Minibinder against a Bacillaceae VOC family protein: change-by-change notes

Target, a VOC family protein from Bacillaceae (possibly one domain of a longer protein): MKWHHAGIEVERLERSTAFYEKIFGFKEESCLKMGEEKIVFLTCGPIVIELIENREQTTGSSNLHFAWEVGDLAYWMSRLENWGLKPEEGPYRLDSGWDVIFYKGPDGEVIELVSKRTGVY
Starting binder, a 91-residue helical minibinder: SSEKEQIDFLKNLYLKQKKGPLTKKEFKALKKEFIRVFRKRFPQFSEEDLGMMFDLMVVIMAMIIAEEPDSDNAEELARKALEKFLKPLSQ

A model of the two together, with the target as the first chain:
């Protein structure tokens, strides 16, 4: 398991995208939907952030979560189920070649797992 | 606010993140404090802009913690965050 990206819920996707691009030099890598939500992935060197549009700002613990890359998503889903954790959302198959799933920890923290489909990266 | 106060804030943020994910209450309180501490350094940035800067700082620190989980040099990290990431944005 290794760090993959950080997700940030934002009220106004285009405004926040412009801020990170202009102020921090991020570059847009992709724009896609996950379920009904619009998302943008931005990169700056090793830093990957995902901006997720949520006009109502009804996020749980914070507007921020972290995603961890795993080699085998099914293994981790099974392991977490044995610990009594059910998925909060997903799994989703993204056009980026990633499979993603969301969990909520005991303090309401959002945890995302990402698996890269074989031969895509 | 003074540079010492800015360094102390960044150290505290790093140390809290080393203990585990920030709670909702911690995240909200730390964001509010970041805005207060750094507002005078960035007079042309709105409160919303400062909030986005805080979000990115949390991301950067989380990435550093994941890469060097055994590091305990919070003073050096806080000074690097101020000198290399935050101060250049005041130009």
């Amino acid at each position: 398991m290794k760090w993959h990206h950080a997700g940030i819920e934002v009220e106004r996707l285009e405004r926040s995208t412009a801020f990170y691009e202009k102020i921090f030099g991020f570059k847009e890598e992709s724009c896609l939907k996950m379920g009904e939500e619009k998302i943008v992935f931005l990169t700056c060197g090793p830093i990957v952030i995902e901006l997720i549009e949520n006009r109502e700002q009804t996020t749980g613990s914070s507007n921020l979560h972290f995603a961890w890359e795993v080699g085998d998503l099914a293994y981790w889903m099974s392991r977490l189920e044995n610990w009594g954790l059910k998925p909060e959302e997903g799994p989703y198959r993204l056009d980026s070649g990633w499979d993603v799933i969301f969990y909520k920890g005991p303090d309401g923290e959002v945890i995302e797992l990402v698996s890269k489909r074989t031969g895509v990266y | 606010s003074s540079e010492k106060e800015q360094i102390d804030f960044l150290k505290n943020l790093y140390l809290k993140q080393k203990k585990g994910p920030l709670t909702k209450k911690e995240f909200k309180a730390l964001k509010k404090e970041f805005i207060r501490v750094f507002r005078k350094r960035f007079p042309q940035f709105s409160e919303e802009d400062l909030g986005m800067m805080f979000d990115l700082m949390v991301v950067i620190m989380a990435m550093i913690i994941a890469e060097e989980p055994d590091s305990d040099n919070a003073e050096e990290l806080a000074r690097k965050a101020l000198e290399k990431f935050l101060k250049p944005l005041s130009q």

The site on the target is mostly greasy. One helix offers Phe19, Tyr20, Ile23 and Phe24, and neighbouring strands add Trp3, Ala6, Ile8, Ile47, Ile49, Leu64 and Phe66. Polar features lie around this surface: Arg12 and Arg15 carry positive charge, a loop exposes Gly60, Ser61 and Ser62, and Asp107 and Glu109 are acidic.

The starting binder covers the site mainly with its helix 3. There, Met52, Met53 and Leu56 meet the target's aromatic residues, Glu48 and Asp49 form salt bridges with Arg15 (Glu48 also with Arg12), and Val59, Ala62 and Met63 lie over the strands. Helix 2 supplies Lys24 and Phe27 near the Gly60 loop, and helix 4 supplies Leu89. Both the complex structures and the effects on binding described here are computed; nothing has been measured.

Each candidate below is built on the parent sequence, meaning the best design so far.

The first candidate carries Pro88Met. Pro88 is in the binder's helix 4 and has no steady contact with the target. From what the model says, Pro88Met likely enhances binding, and it enters the parent sequence. Met88 now reaches the target's Phe24, Phe26, Cys44 and Ile47. The likely reason is that a long, flexible, nonpolar side chain fills greasy space that proline leaves empty.

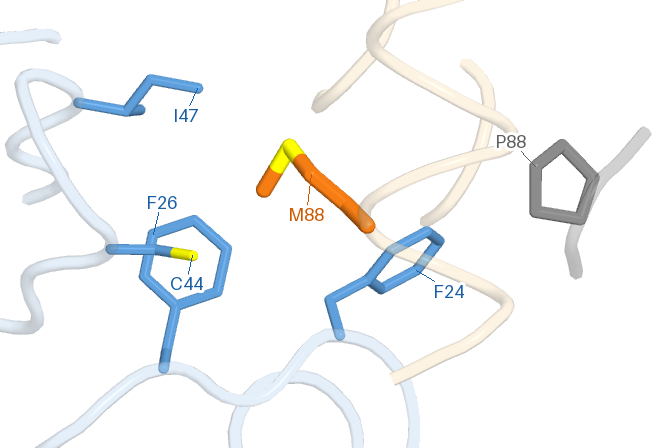
Close-up of Pro88Met, with the old side chain in gray, the new one in orange and the target's Phe24, Phe26, Cys44 and Ile47 in blue; the old binder is laid onto the new pose. The close-ups each come from a single predicted structure, whose polar contacts are dashed; the text goes by what most predictions agree on, which may be fewer bonds.

The next candidate carries Val59Phe. Val59 is in the middle of the binder's helix 3 and rests against the target's Ala6 and Ile49. Val59Phe is expected to weaken binding severely, so the parent sequence is unchanged. The model no longer settles on a reliable placement for the binder. Phenylalanine is much larger than valine, and there is probably no room for it against this part of the strands.

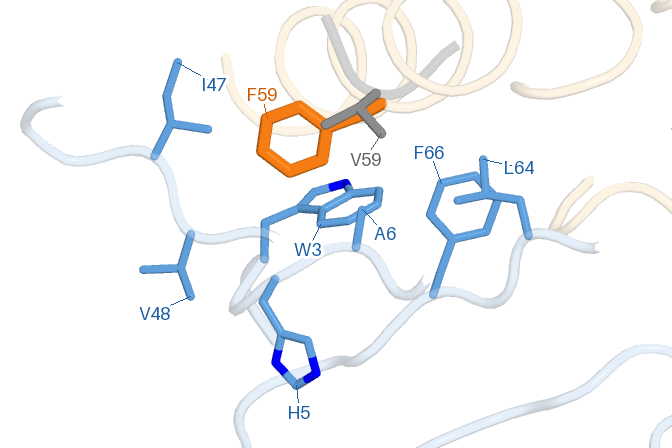
Close-up of Val59Phe, with target residues including Ala6, Ile47, Leu64 and Phe66.

Another candidate carries Met52Tyr. Met52, in helix 3, packs against the target's Ser16, Phe19 and Tyr20, while its backbone hydrogen-bonds to Tyr20. In the event of Met52Tyr, affinity for the target will probably decrease, and the parent sequence is kept. Tyr52 shows the same contacts and the same backbone hydrogen bond, so the contacts do not explain the loss.

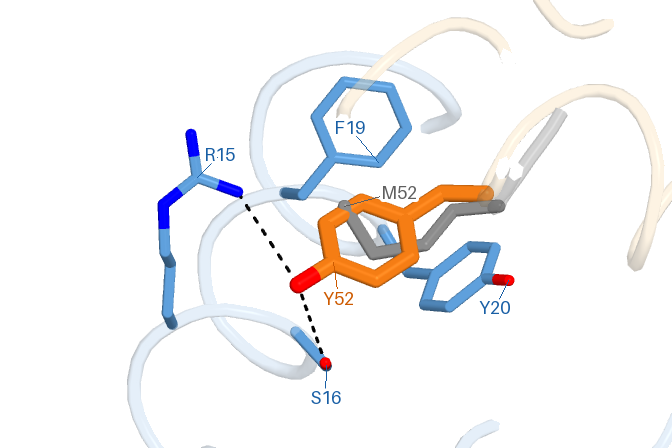
Close-up of Met52Tyr, with the target's Arg15, Ser16, Phe19 and Tyr20.

This candidate carries Leu56Phe. Leu56, one turn along helix 3 from Met52, packs against the target's Phe24 and Phe26. From what the model says, Leu56Phe likely diminishes binding, and the parent sequence stays. Phe56 actually touches more of the target, adding Tyr20, Ile47 and Ile49. Elsewhere, though, the binder's Met53 loses Phe24, Val59 loses Ile49 and Met63 loses Pro46. The larger ring probably gains its own contacts at its neighbours' expense.

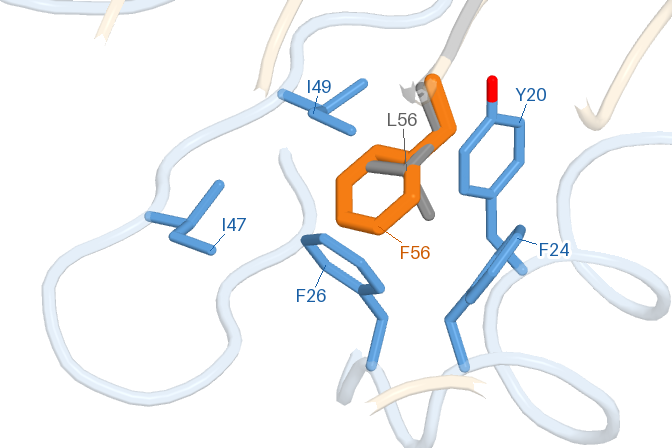
Close-up of Leu56Phe, with the target's Tyr20, Phe24, Phe26, Ile47 and Ile49.

The next candidate combines Pro21Leu, Lys31Arg, Val59Thr and Ala62Gln. In the parent sequence, Pro21 (loop) touches the target's Glu109, Lys31 (helix 2) has no steady contact, Val59 packs on Ala6 and Ile49, and Ala62 (helix 3) packs on Phe66. The combination is expected to improve binding, and all four changes are carried forward. Leu21 adds Ile111, Arg31 reaches Ser62, Thr59 adds Trp3, and Gln62 also adds Trp3. Longer side chains at 21 and 62 plausibly account for some of the added contact, but the changes come together and none can be credited alone.

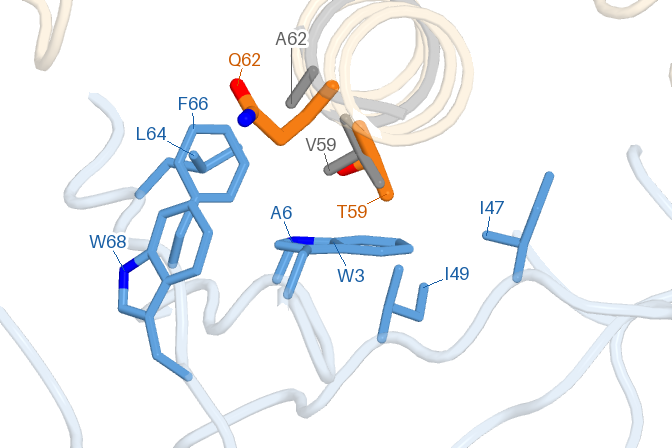
Close-up of Val59Thr and Ala62Gln, with target residues including Trp3, Ala6, Ile49 and Phe66.

Position 52 returns in a candidate with Met52Phe. Met52 still packs on the target's Ser16, Phe19 and Tyr20, with its backbone hydrogen bond to Tyr20. In the event of Met52Phe, affinity for the target will probably decrease sharply, and the parent sequence stands. No dependable pose remains. Taken with Met52Tyr, this suggests that a rigid aromatic ring is a poor substitute for flexible methionine here, although the contacts do not show why.

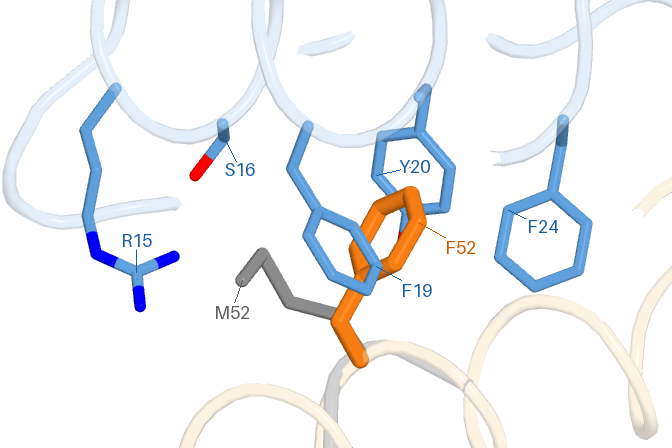
Close-up of Met52Phe, laid onto the earlier design's pose, with target residues including Ser16, Phe19 and Tyr20.

The next candidate combines Phe27Met, Glu48Gln, Met52Ile and Leu89His. Phe27 (helix 2) packs on the target's Ser62 and Leu64, Glu48 forms salt bridges with Arg12 and Arg15, Met52 sits on Ser16, Phe19 and Tyr20, and Leu89 (helix 4) packs on Phe24. From what the model says, this set likely diminishes binding by a wide margin, and the parent sequence is retained. The predicted pose is lost. Glu48Gln removes the charge that pairs with the two arginines, which may contribute, but the four effects cannot be separated.

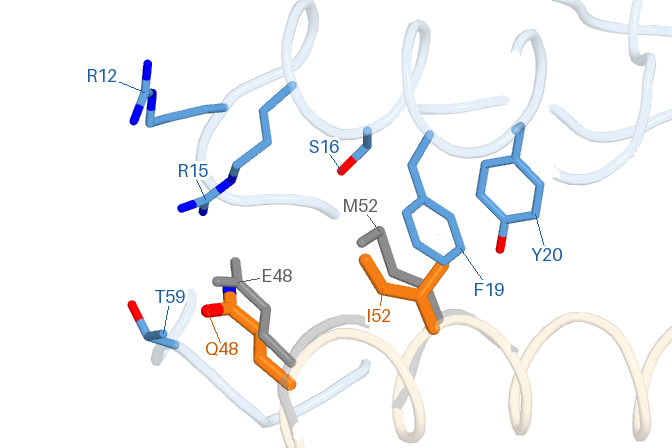
Close-up of Met52Ile and Glu48Gln, with target residues including Arg12, Arg15, Phe19 and Tyr20.

A single-change candidate carries Asp55Asn. Asp55, in helix 3, packs on the target's Ile8 and hydrogen-bonds to Ser62. Asp55Asn is expected to leave binding about as it is, and the parent sequence is not replaced. Asn55 keeps Ile8 and gains Leu64, but its hydrogen bond to Ser62 is gone, and the binder's Arg31 also lets go of Ser62. Asparagine is close to aspartate in size and still polar, so the negative charge is probably not essential here.

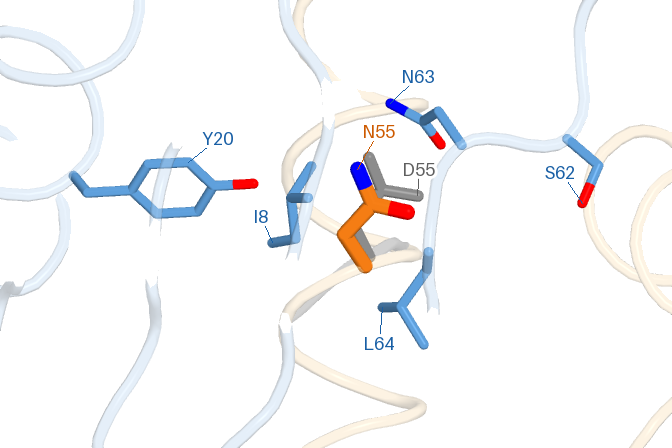
Close-up of Asp55Asn, with target residues including Ile8, Ser62, Asn63 and Leu64.

Position 88 comes up again with Met88Asp. Met88 packs on the target's Phe24, Phe26, Cys44 and Ile47. In the event of Met88Asp, affinity for the target will probably drop a great deal, and methionine stays in the parent sequence. Asp88 only grazes Ile23, Phe24, Cys44 and Ile47, although the binder's Ile60 picks up Ile47. A short, charged side chain is likely a poor match for such a greasy patch.

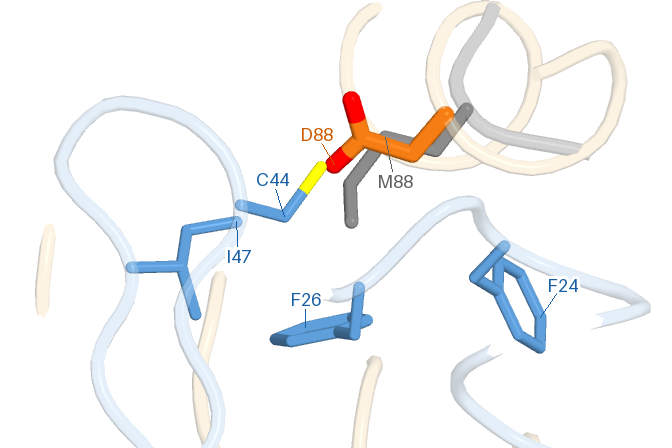
Close-up of Met88Asp, with the target's Phe24, Phe26, Cys44 and Ile47.

The next candidate combines Asp49Lys, Ile60Met, Gln62Met and Gln91Val. Asp49 (helix 3) forms a salt bridge with the target's Arg15 and packs on Phe19. Ile60 lies only loosely near Ile47, Gln62 packs on Trp3 and Phe66, and Gln91 (end loop) makes slight contact with Phe24, Gly25 and Cys44. From what the model says, the set likely diminishes binding heavily, and the parent sequence remains. No trustworthy pose survives. Asp49Lys sets positive charge against positive Arg15, a plausible contributor, though the blame cannot be divided.

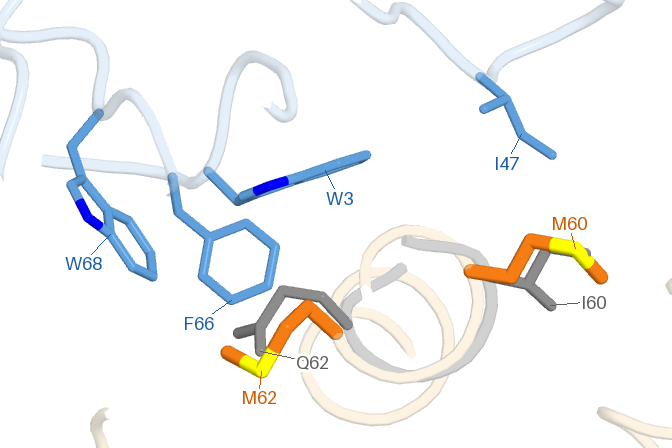
Close-up of Gln62Met and Ile60Met, laid onto the earlier design's pose, with the target's Trp3, Ile47, Phe66 and Trp68.

This candidate carries Phe27Tyr. Phe27, in helix 2, packs on the target's Ser62 and Leu64. Phe27Tyr is expected to leave binding much as it is, and the parent sequence keeps phenylalanine. Tyr27 makes the same two contacts. The aromatic ring is preserved, and the added hydroxyl apparently brings neither gain nor penalty.

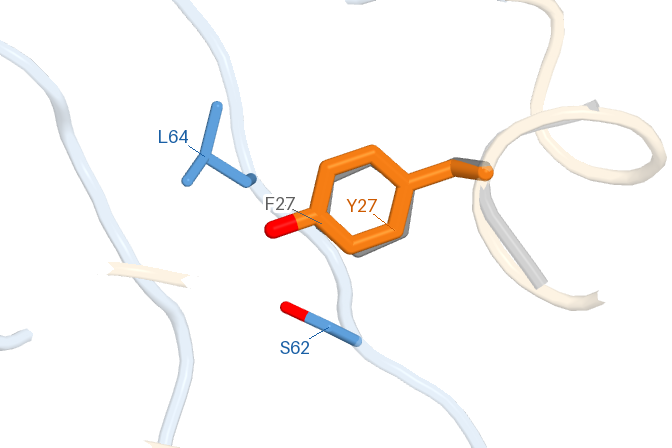
Close-up of Phe27Tyr, with the target's Ser62 and Leu64.

The next candidate carries Val58Leu. Val58, in helix 3, packs on the target's Leu64. In the event of Val58Leu, affinity for the target will probably stay put, and valine is kept. Leu58 still packs on Leu64 and adds Phe66. Both side chains are nonpolar and similar in size, which likely explains the small difference.

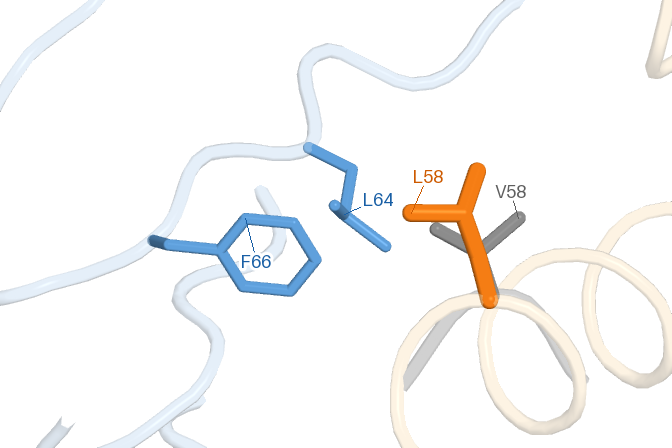
Close-up of Val58Leu, with the target's Leu64 and Phe66.

Another candidate combines Arg31Glu, Glu48Gln, Asp49Glu and Met88His. Arg31 touches the target's Ser62, Glu48 pairs with Arg12 and Arg15, Asp49 pairs with Arg15 and packs on Phe19, and Met88 covers Phe24, Phe26, Cys44 and Ile47. From what the model says, the combination likely diminishes binding very strongly, and the parent sequence holds. The pose becomes unreliable. Replacing methionine with the more polar histidine on a greasy patch may contribute, but nothing here isolates it from the other three changes.

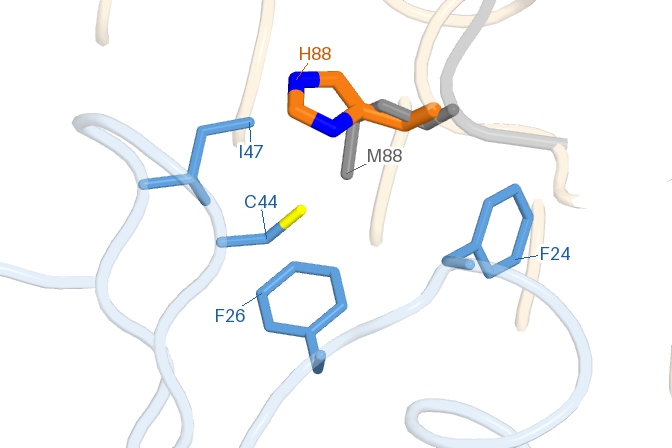
Close-up of Met88His, with the target's Phe24, Phe26, Cys44 and Ile47.

The next candidate carries Met63Tyr. Met63, in helix 3, packs on the target's Trp3, Pro46 and Ile47. Met63Tyr is expected to improve binding, and it joins the parent sequence. Tyr63 touches the same three residues, so the list of contacts does not account for the gain. An aromatic ring may simply suit a surface containing tryptophan and proline better than methionine does.

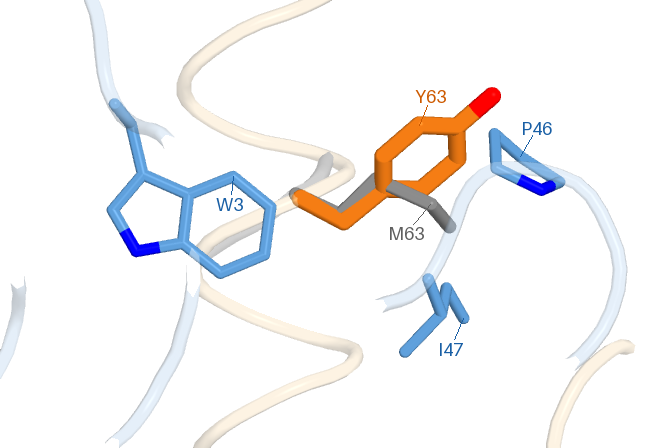
Close-up of Met63Tyr, with the target's Trp3, Pro46 and Ile47.

This candidate carries Ala29Ser. Ala29 is in helix 2 and has no steady contact with the target. In the event of Ala29Ser, affinity for the target will probably stay put, and the parent sequence keeps alanine. Ser29 makes no steady contact either, which fits a small change made away from the interface.

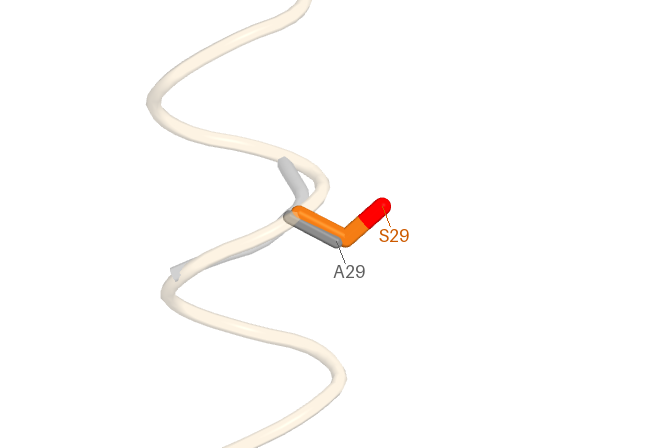
Close-up of Ala29Ser, where no target residue is close enough to be drawn.

The next candidate carries Gln62Phe. Gln62, in helix 3, packs on the target's Trp3 and Phe66. From what the model says, Gln62Phe likely diminishes binding severely, and glutamine stays. Phe62 keeps both contacts and even adds Trp68, so the contacts do not explain the result. The loss of a polar side chain may matter, but that is only a guess.

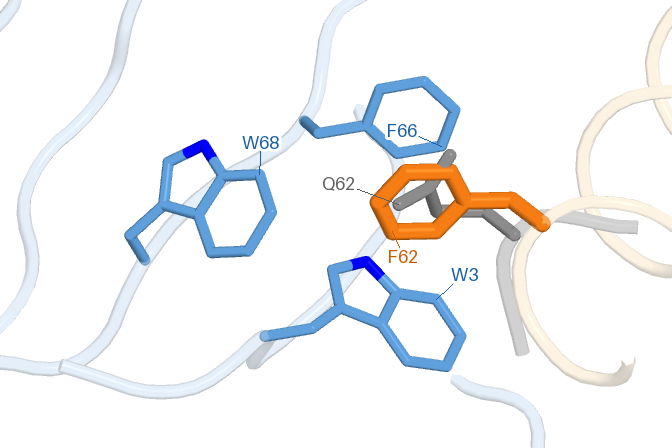
Close-up of Gln62Phe, with the target's Trp3, Phe66 and Trp68.

Another candidate combines Leu56Ile, Ala66Gly, Leu89Val and Gln91Phe. Leu56 packs on the target's Phe24 and Phe26, Ala66 (helix 3) lies at the edge of Trp3, Leu89 packs on Phe24, and Gln91 weakly contacts Lys22, Ile23, Phe24 and Gly25. The set is expected to weaken binding greatly, and the parent sequence is unaltered. Ile56 gains Tyr20 and Ile49, Val89 keeps Phe24, Gly66 touches nothing steadily, and Phe91 is left with a slight contact to Ile23. Farther away, the binder's Glu48 loses its salt bridge with Arg12 and its packing on Arg15, and Phe45 loses Phe19. Those losses fit the weaker prediction, but no single change can be held responsible.

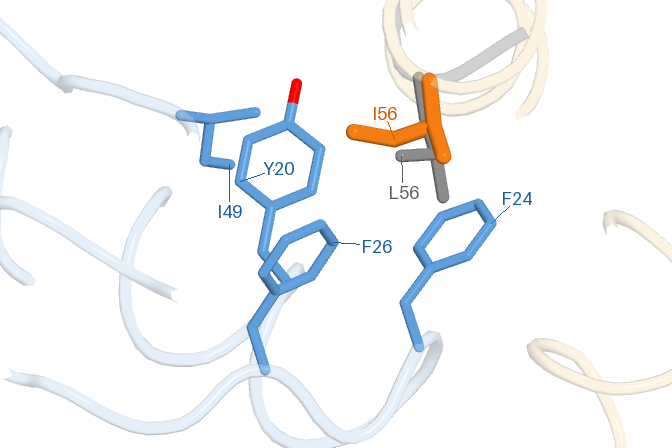
Close-up of Leu56Ile, with the target's Tyr20, Phe24, Phe26 and Ile49.

A further candidate combines Leu21Met, Asp49Lys, Asp55Leu and Ala66Val. Leu21 packs on the target's Glu109 and Ile111, Asp49 pairs with Arg15, Asp55 packs on Ile8 and Leu64, and Ala66 barely meets Trp3. In the event of this combination, affinity for the target will probably fall steeply, and the parent sequence stays as it is. The model finds no firm pose. Asp49Lys again places like charges together, a possible factor that the other changes obscure.

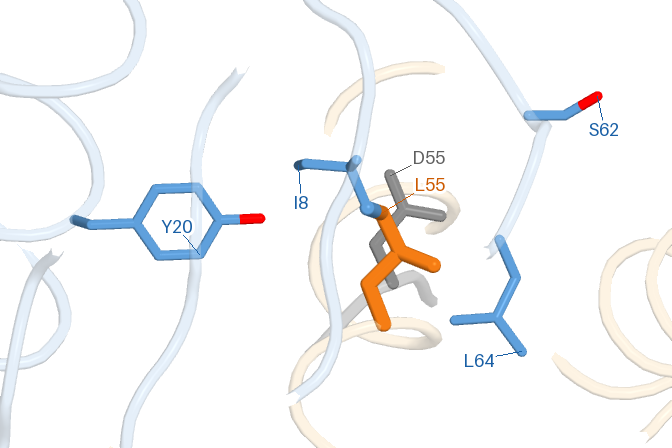
Close-up of Asp55Leu, with the target's Ile8, Tyr20, Ser62 and Leu64.

The overall best design is therefore the parent sequence with Pro21Leu, Lys31Arg, Val59Thr, Ala62Gln, Met63Tyr and Pro88Met. It is predicted to bind far better than the starting binder.

Final binder: SSEKEQIDFLKNLYLKQKKGLLTKKEFKALRKEFIRVFRKRFPQFSEEDLGMMFDLMVTIMQYIIAEEPDSDNAEELARKALEKFLKMLSQ

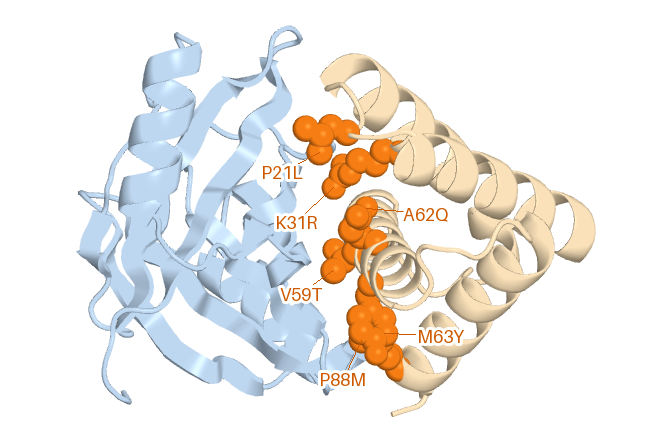
The whole final complex, with the target in pale blue, the binder in pale orange and the side chains that differ from the start as orange spheres.

Taken together, the predictions favor a binder whose helix 3 carries most of the interface. Position 52 favors methionine over tyrosine or phenylalanine, and position 56 favors leucine over phenylalanine. Position 59 has no tolerance for phenylalanine; threonine is present in an improved combination, but its own share is unknown. The same doubt applies to glutamine at 62, although phenylalanine there is clearly disfavored. Position 63 favors tyrosine over methionine, beside the target's Trp3 and Pro46.

In helix 4, position 88 wants a long nonpolar side chain such as methionine against Phe24, Phe26, Cys44 and Ile47, and a negative charge there is to be avoided. Position 27 accepts phenylalanine or tyrosine, position 58 valine or leucine, and position 55 aspartate or asparagine.

Acidic residues at 48 and 49 face the target's Arg12 and Arg15, and keeping them is sensible. Every combination that alters them does badly, but none tests either position alone. More contacts do not guarantee a better prediction: phenylalanine at 56 and at 62 touches more of the target, yet both are disfavored.